Biochemist: The target is a cupin domain-containing protein from Thalassospira: MEKPTENHPDHGKPVVDVHDGVKLLDSGVNFVGEQVSYPPGKAKIKSMLATMAPGQKTGWHKHGVPTYGYILEGQITVDYGDAGKTTYHAGEGVLEAMDYWHEGVNDGDVPARVVVVFMGAEGAENVIYKPDAPSD

The starting antibody Fv is: VH: EVQLVQSGAEVKKPGESLKISCKGSGYTFTFYSIGWVRQMPGKGLEWMGDIFPKTGSTYYSEKFKVQVTISADKSISTAYLQWSSLKASDTAMYYCARKTPYISGWLDYWGQGTLVTVSS VL: DIVMTQTPLSLSVTPGQPASISCRSSQSLVGFVFRNALHWYLQKPGQSPQLLIYEASKRFEGVPDRFSGSGSGTDFTLKISRVEAEDVGVYYCMQAFTLALTFGQGTKVEIK

Structural biologist: All the structures and binding outcomes here are predictions, not experimental measurements.

Biochemist: Numbering sequentially along each chain, the first variant is VH S57L, in CDR-H2. How does it fare?

Structural biologist: It is inferior to the starting design by the score. The serine rests against target P54, whereas the leucine variant cannot be placed reliably on the target, so its contacts offer no explanation. The starting design remains the parent.

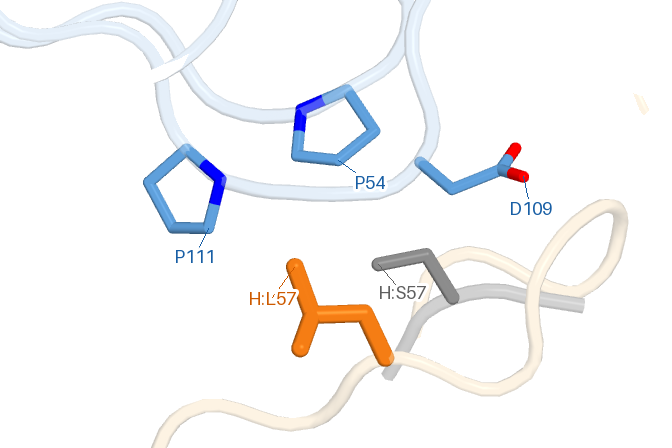
VH S57L near target P54, D109 and P111, with the old side chain in gray, the new one in orange and target residues in blue. Here and below, any dashes link polar atoms that lie close in one sampled model; the discussion ignores those that don't recur across predictions.

Biochemist: What about VH S33Y, in CDR-H1?

Structural biologist: By the score, that variant is superior. The serine has no consistent contact, while tyrosine hydrogen-bonds to the backbone of target P54 and Q56. The longer side chain probably spans a gap to this loop that serine cannot. Elsewhere, VL F32 picks up target S47 and VL L99 loses target T51. VH S33Y is carried forward.

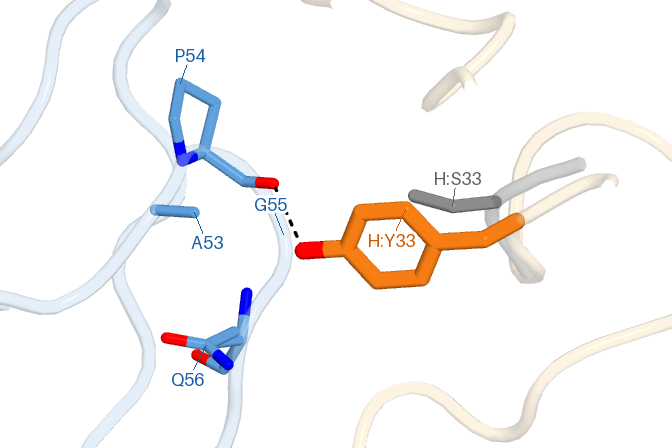
VH S33Y beside target A53, P54, G55 and Q56.

Biochemist: And VH Y33E, on that parent?

Structural biologist: It is far inferior by the score. The tyrosine's bonds to the target backbone give way to a model with no dependable binding arrangement. Glutamate lacks the ring and, when charged, cannot donate a hydrogen bond to a backbone carbonyl, so it may suit this loop poorly. Tyrosine stays.

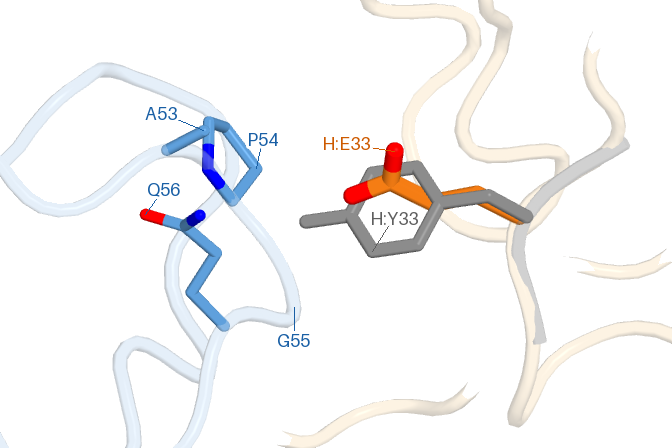
VH Y33E, overlaid on the parent's pose, with target A53, P54, G55 and Q56.

Biochemist: In CDR-H3, what does VH P101E do?

Structural biologist: This one is also far inferior to the parent by the score. Proline lies against target K57, and their backbones share a hydrogen bond. With glutamate, the placement of the antibody becomes uncertain. Proline restricts backbone rotation, so I infer that it holds CDR-H3 in shape for that pairing. It is retained.

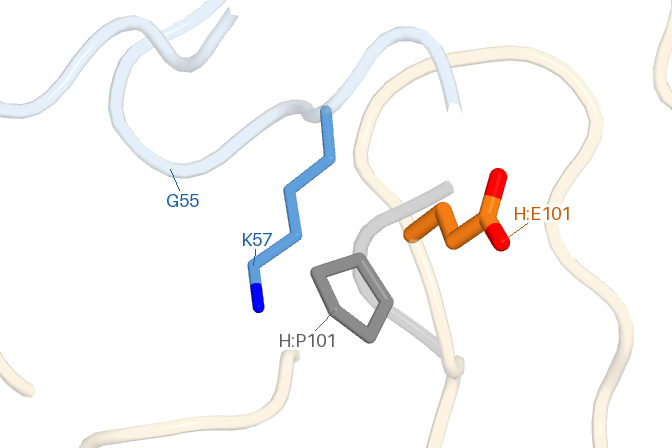
VH P101E, overlaid on the parent's pose, with target G55 and K57.

Biochemist: How does VL F32I, in CDR-L1, compare?

Structural biologist: It is about level with the parent by the score. Phenylalanine contacts K46, S47, M48 and F118 of the target, and isoleucine keeps the hydrophobic strand residues M48 and F118. Nonpolar contact seems to matter more here than an aromatic ring. The parent is unchanged.

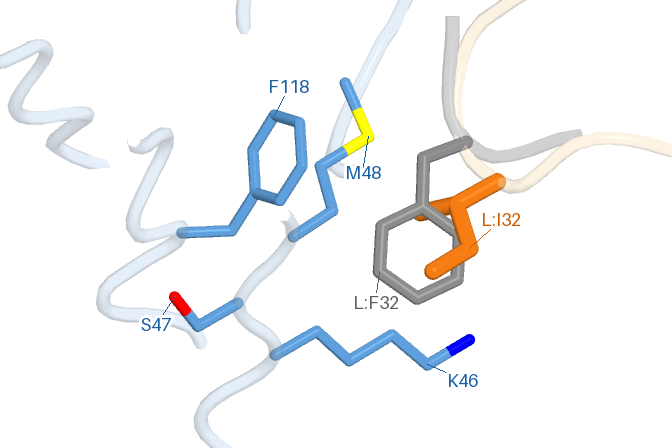
VL F32I with target K46, S47, M48 and F118.

Biochemist: Back in CDR-H2, what happens with VH S57W?

Structural biologist: That variant is superior by the score and becomes the parent. Where serine meets only target P54, tryptophan covers A53, P54 and P111. Proline rings stack well against aromatic faces, which plausibly explains the gain. It comes even though VH Y33 loses its bond to target Q56 and VL F32 leaves target F118. The leucine result suggests that hydrophobicity alone is insufficient, although that variant had a different parent.

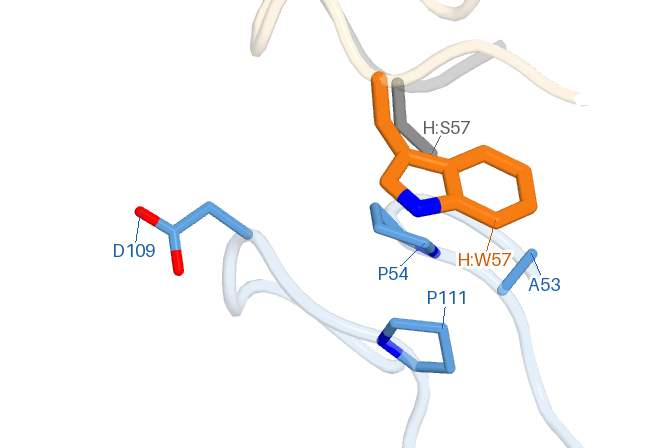
VH S57W with target A53, P54, D109 and P111.

Biochemist: What if VH Y33F removes the tyrosine's hydroxyl?

Structural biologist: The score is essentially unchanged. The hydrogen bond to the backbone of target P54 goes, but phenylalanine settles against target G55 and Q56, and VL F32 regains target F118. Taken with serine and glutamate, this suggests that the ring supplies most of the benefit. The parent keeps tyrosine.

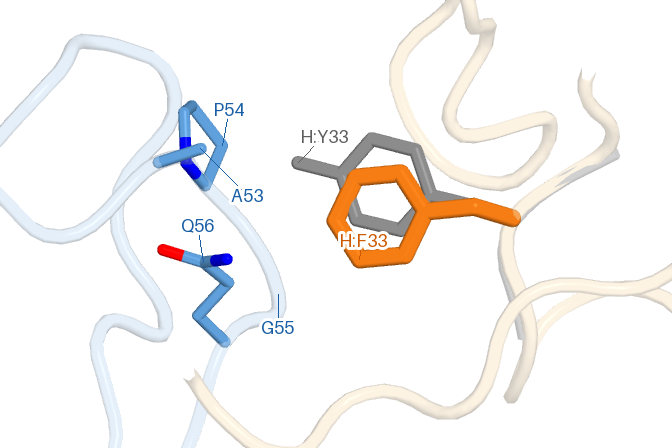
VH Y33F beside target A53, P54, G55 and Q56.

Biochemist: How does VL F34E, in CDR-L1, turn out?

Structural biologist: It comes out superior by the score. In the parent, phenylalanine only grazes target Y129. Glutamate forms a salt bridge with target K46, hydrogen-bonds to N126 and sits against N126 and V127. An underused ring gives way to an acid that appears to complement this polar patch. VL F34E is carried forward.

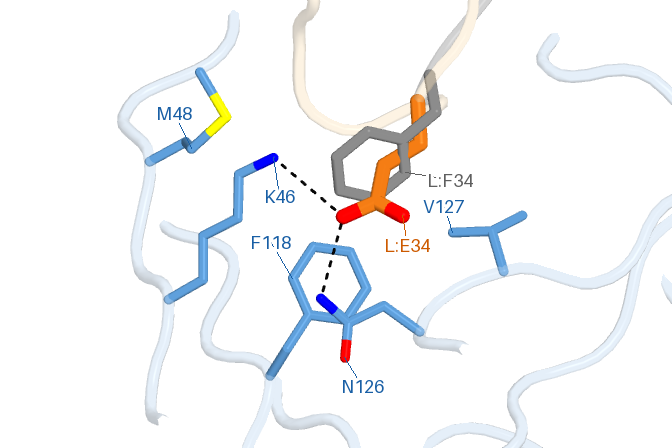
VL F34E with target K46, M48, F118, N126 and V127.

Biochemist: And VH Y102V, in CDR-H3?

Structural biologist: By the score it is inferior. Tyrosine lies along target K57 and G59, while valine scarcely reaches K57. VL V33 gains target Y129, but VH I103 loses its packing against target K57, as do VL F32 against target M52 and VL E34 against target N126. The short, branched side chain probably cannot cover the target loop as the ring does. Tyrosine stays.

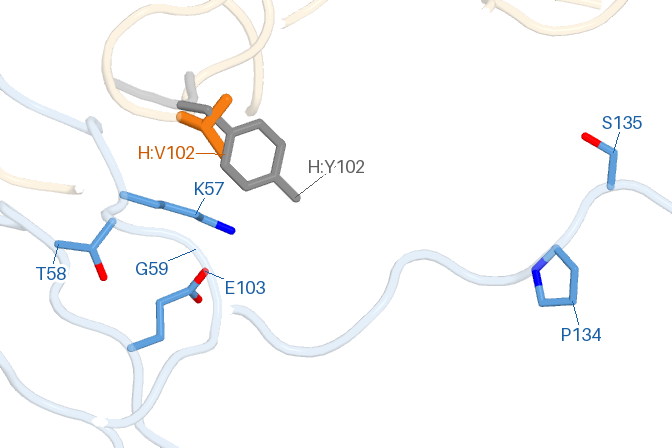
VH Y102V with target K57, T58, G59, E103, P134 and S135.

Biochemist: What does VL V30T do in CDR-L1?

Structural biologist: It roughly ties with the parent by the score and is not kept. Valine brushes target K46 and M48, and threonine makes no lasting contact, as might be expected at the rim of a site. VL F32 also loses target M52, and VL E34 loses its salt bridge to target K46 and its hydrogen bond to N126. Those polar bonds may therefore not be the whole reason that glutamate helps.

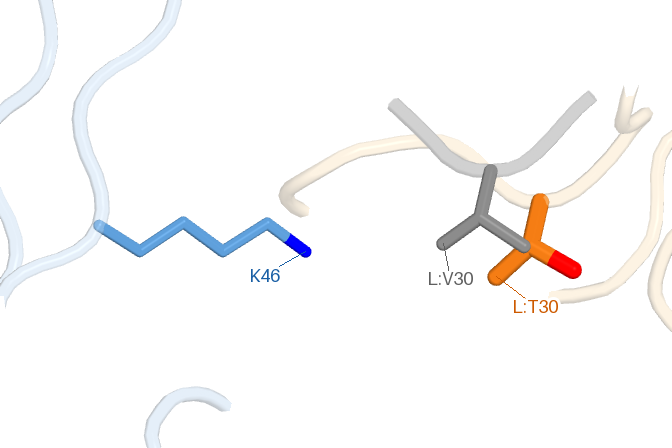
VL V30T near target K46.

Biochemist: Next door, what about VL G31I?

Structural biologist: It makes little difference to the score. Glycine has marginal contact with target K46 and M48, and isoleucine only skims M48, while VH I103 loses target Q56. The added bulk seems to be tolerated without finding useful packing, so the parent stands.

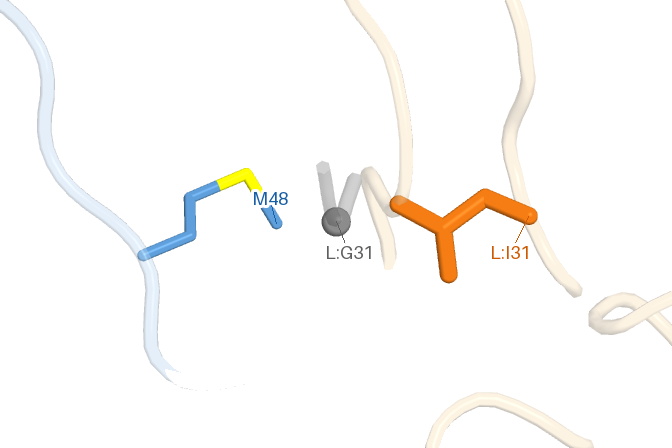
VL G31I near target M48.

Biochemist: And VL G31N at the same position?

Structural biologist: The asparagine variant is superior by the score and becomes the parent. Its own contacts do not explain this, since glycine's faint contact with target K46 and M48 is replaced by faint contact with M48 alone. Elsewhere, VL F97 in CDR-L3 now meets target M48, and VH I103 loses target T58. Asparagine can adopt some backbone angles typical of glycine while offering hydrogen bonds, so it might steady CDR-L1 in a way isoleucine cannot, but that is conjecture.

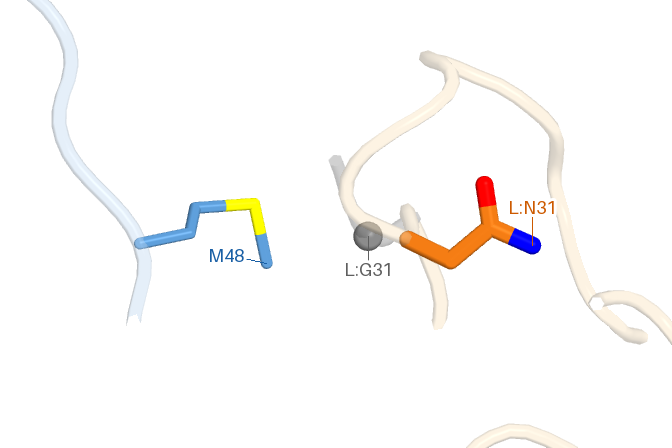
VL G31N near target M48.

Biochemist: How does VH F52Y, in CDR-H2, fare?

Structural biologist: It is on a par with the parent by the score. Either ring leans against target P54 and G55, and the added hydroxyl finds no evident partner on the target. Phenylalanine is retained.

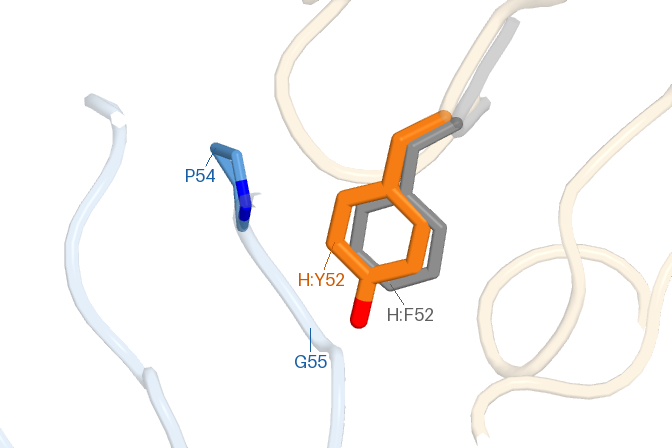
VH F52Y beside target P54 and G55.

Biochemist: What comes of VH W57Y?

Structural biologist: The two are comparable by the score. Tyrosine gives up tryptophan's contact with target A53 but keeps P54 and P111. That fits the idea that an aromatic face reaching both prolines is what counts. Tryptophan stays.

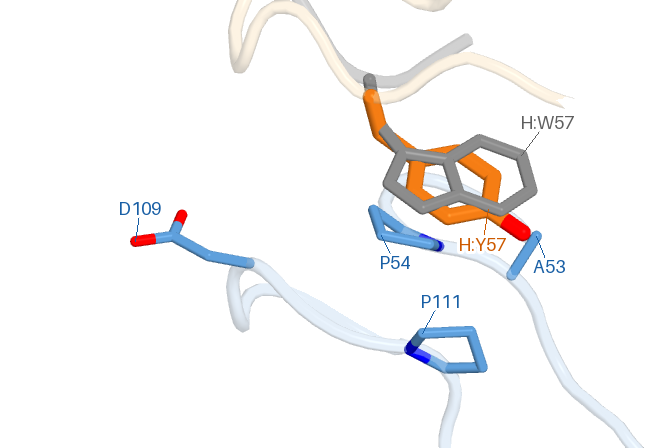
VH W57Y with target A53, P54, D109 and P111.

Biochemist: And VL F32M?

Structural biologist: Again the score hardly moves. In this parent, phenylalanine contacts target M48, A50, M52, T58 and V116, and methionine keeps A50 and M52. VH I103 trades target Q56 for T58, and VL F97 loses target M48. As with isoleucine, another sizeable nonpolar side chain seems adequate, even with a smaller footprint. The mutation is not carried forward.

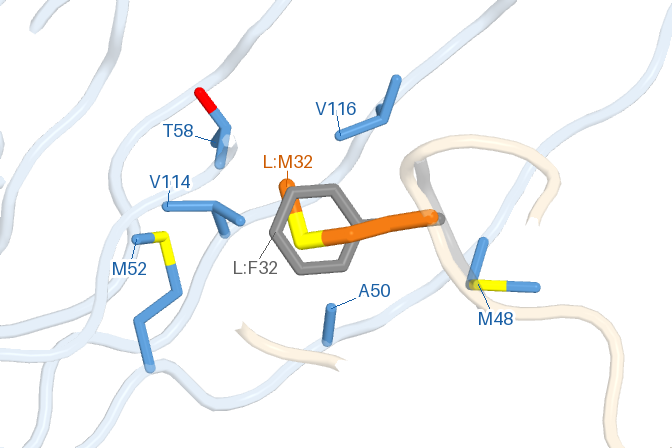
VL F32M with target M48, A50, M52, T58, V114 and V116.

Biochemist: What about VH W57E?

Structural biologist: It is inferior to the parent by the score. Glutamate keeps target P54 but loses A53 and P111. VH Y33 recovers its hydrogen bond to the backbone of target Q56 and nestles against that residue, which evidently does not compensate. Losing the aromatic face is the likely cost, and the nearby acid, target D109, may also disfavor a negative charge. Tryptophan is retained.

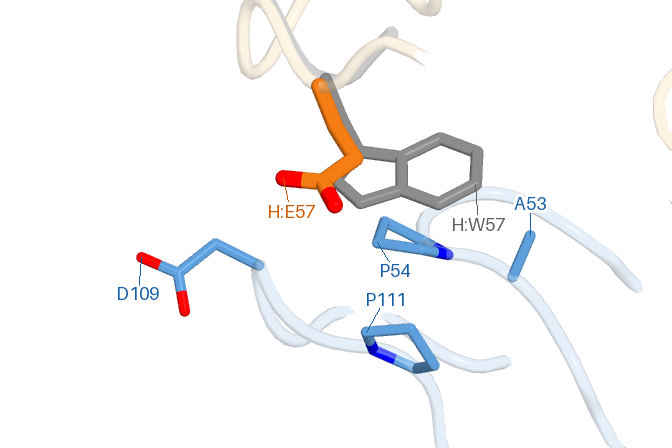
VH W57E with target A53, P54, D109 and P111.

Biochemist: Which design is best overall?

Structural biologist: The one combining VH S33Y/S57W with VL G31N/F34E. It is far superior to the start by the score, and its interface is predicted with confidence. Its sequence is: VH: EVQLVQSGAEVKKPGESLKISCKGSGYTFTFYYIGWVRQMPGKGLEWMGDIFPKTGWTYYSEKFKVQVTISADKSISTAYLQWSSLKASDTAMYYCARKTPYISGWLDYWGQGTLVTVSS VL: DIVMTQTPLSLSVTPGQPASISCRSSQSLVNFVERNALHWYLQKPGQSPQLLIYEASKRFEGVPDRFSGSGSGTDFTLKISRVEAEDVGVYYCMQAFTLALTFGQGTKVEIK

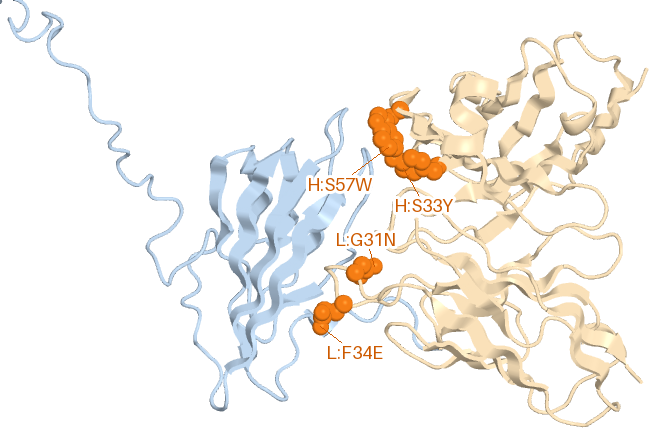
The whole final complex, with the target in pale blue, the binder in pale orange and side chains that differ from the start as orange spheres.

Biochemist: So what does this target want from a binder?

Structural biologist: The predictions favor aromatic rings around the target loop from A53 to G59. Tyrosine or phenylalanine serves at VH 33 and VH 52, and tryptophan or tyrosine at VH 57 reaches both target P54 and P111. In CDR-H3, they favor keeping VH P101, which pairs with the backbone of target K57, and VH Y102, which covers target K57 and G59. VH I103 shares that backbone pairing and contacts target M52, though no variant tests it.

In the light chain, they favor a sizeable nonpolar residue at VL 32, facing the target's hydrophobic strands, with phenylalanine, isoleucine and methionine all tolerated. Glutamate is preferred to phenylalanine at VL 34, near target K46 and N126, and asparagine is preferred at VL 31, perhaps for an indirect reason. VL 30 accepts valine or threonine.

The predictions argue most strongly against glutamate at VH 33 or VH 101, and also against leucine or glutamate at VH 57 and valine at VH 102. An added acid is favored beside target K46, while the loop around target P54 is better matched by rings.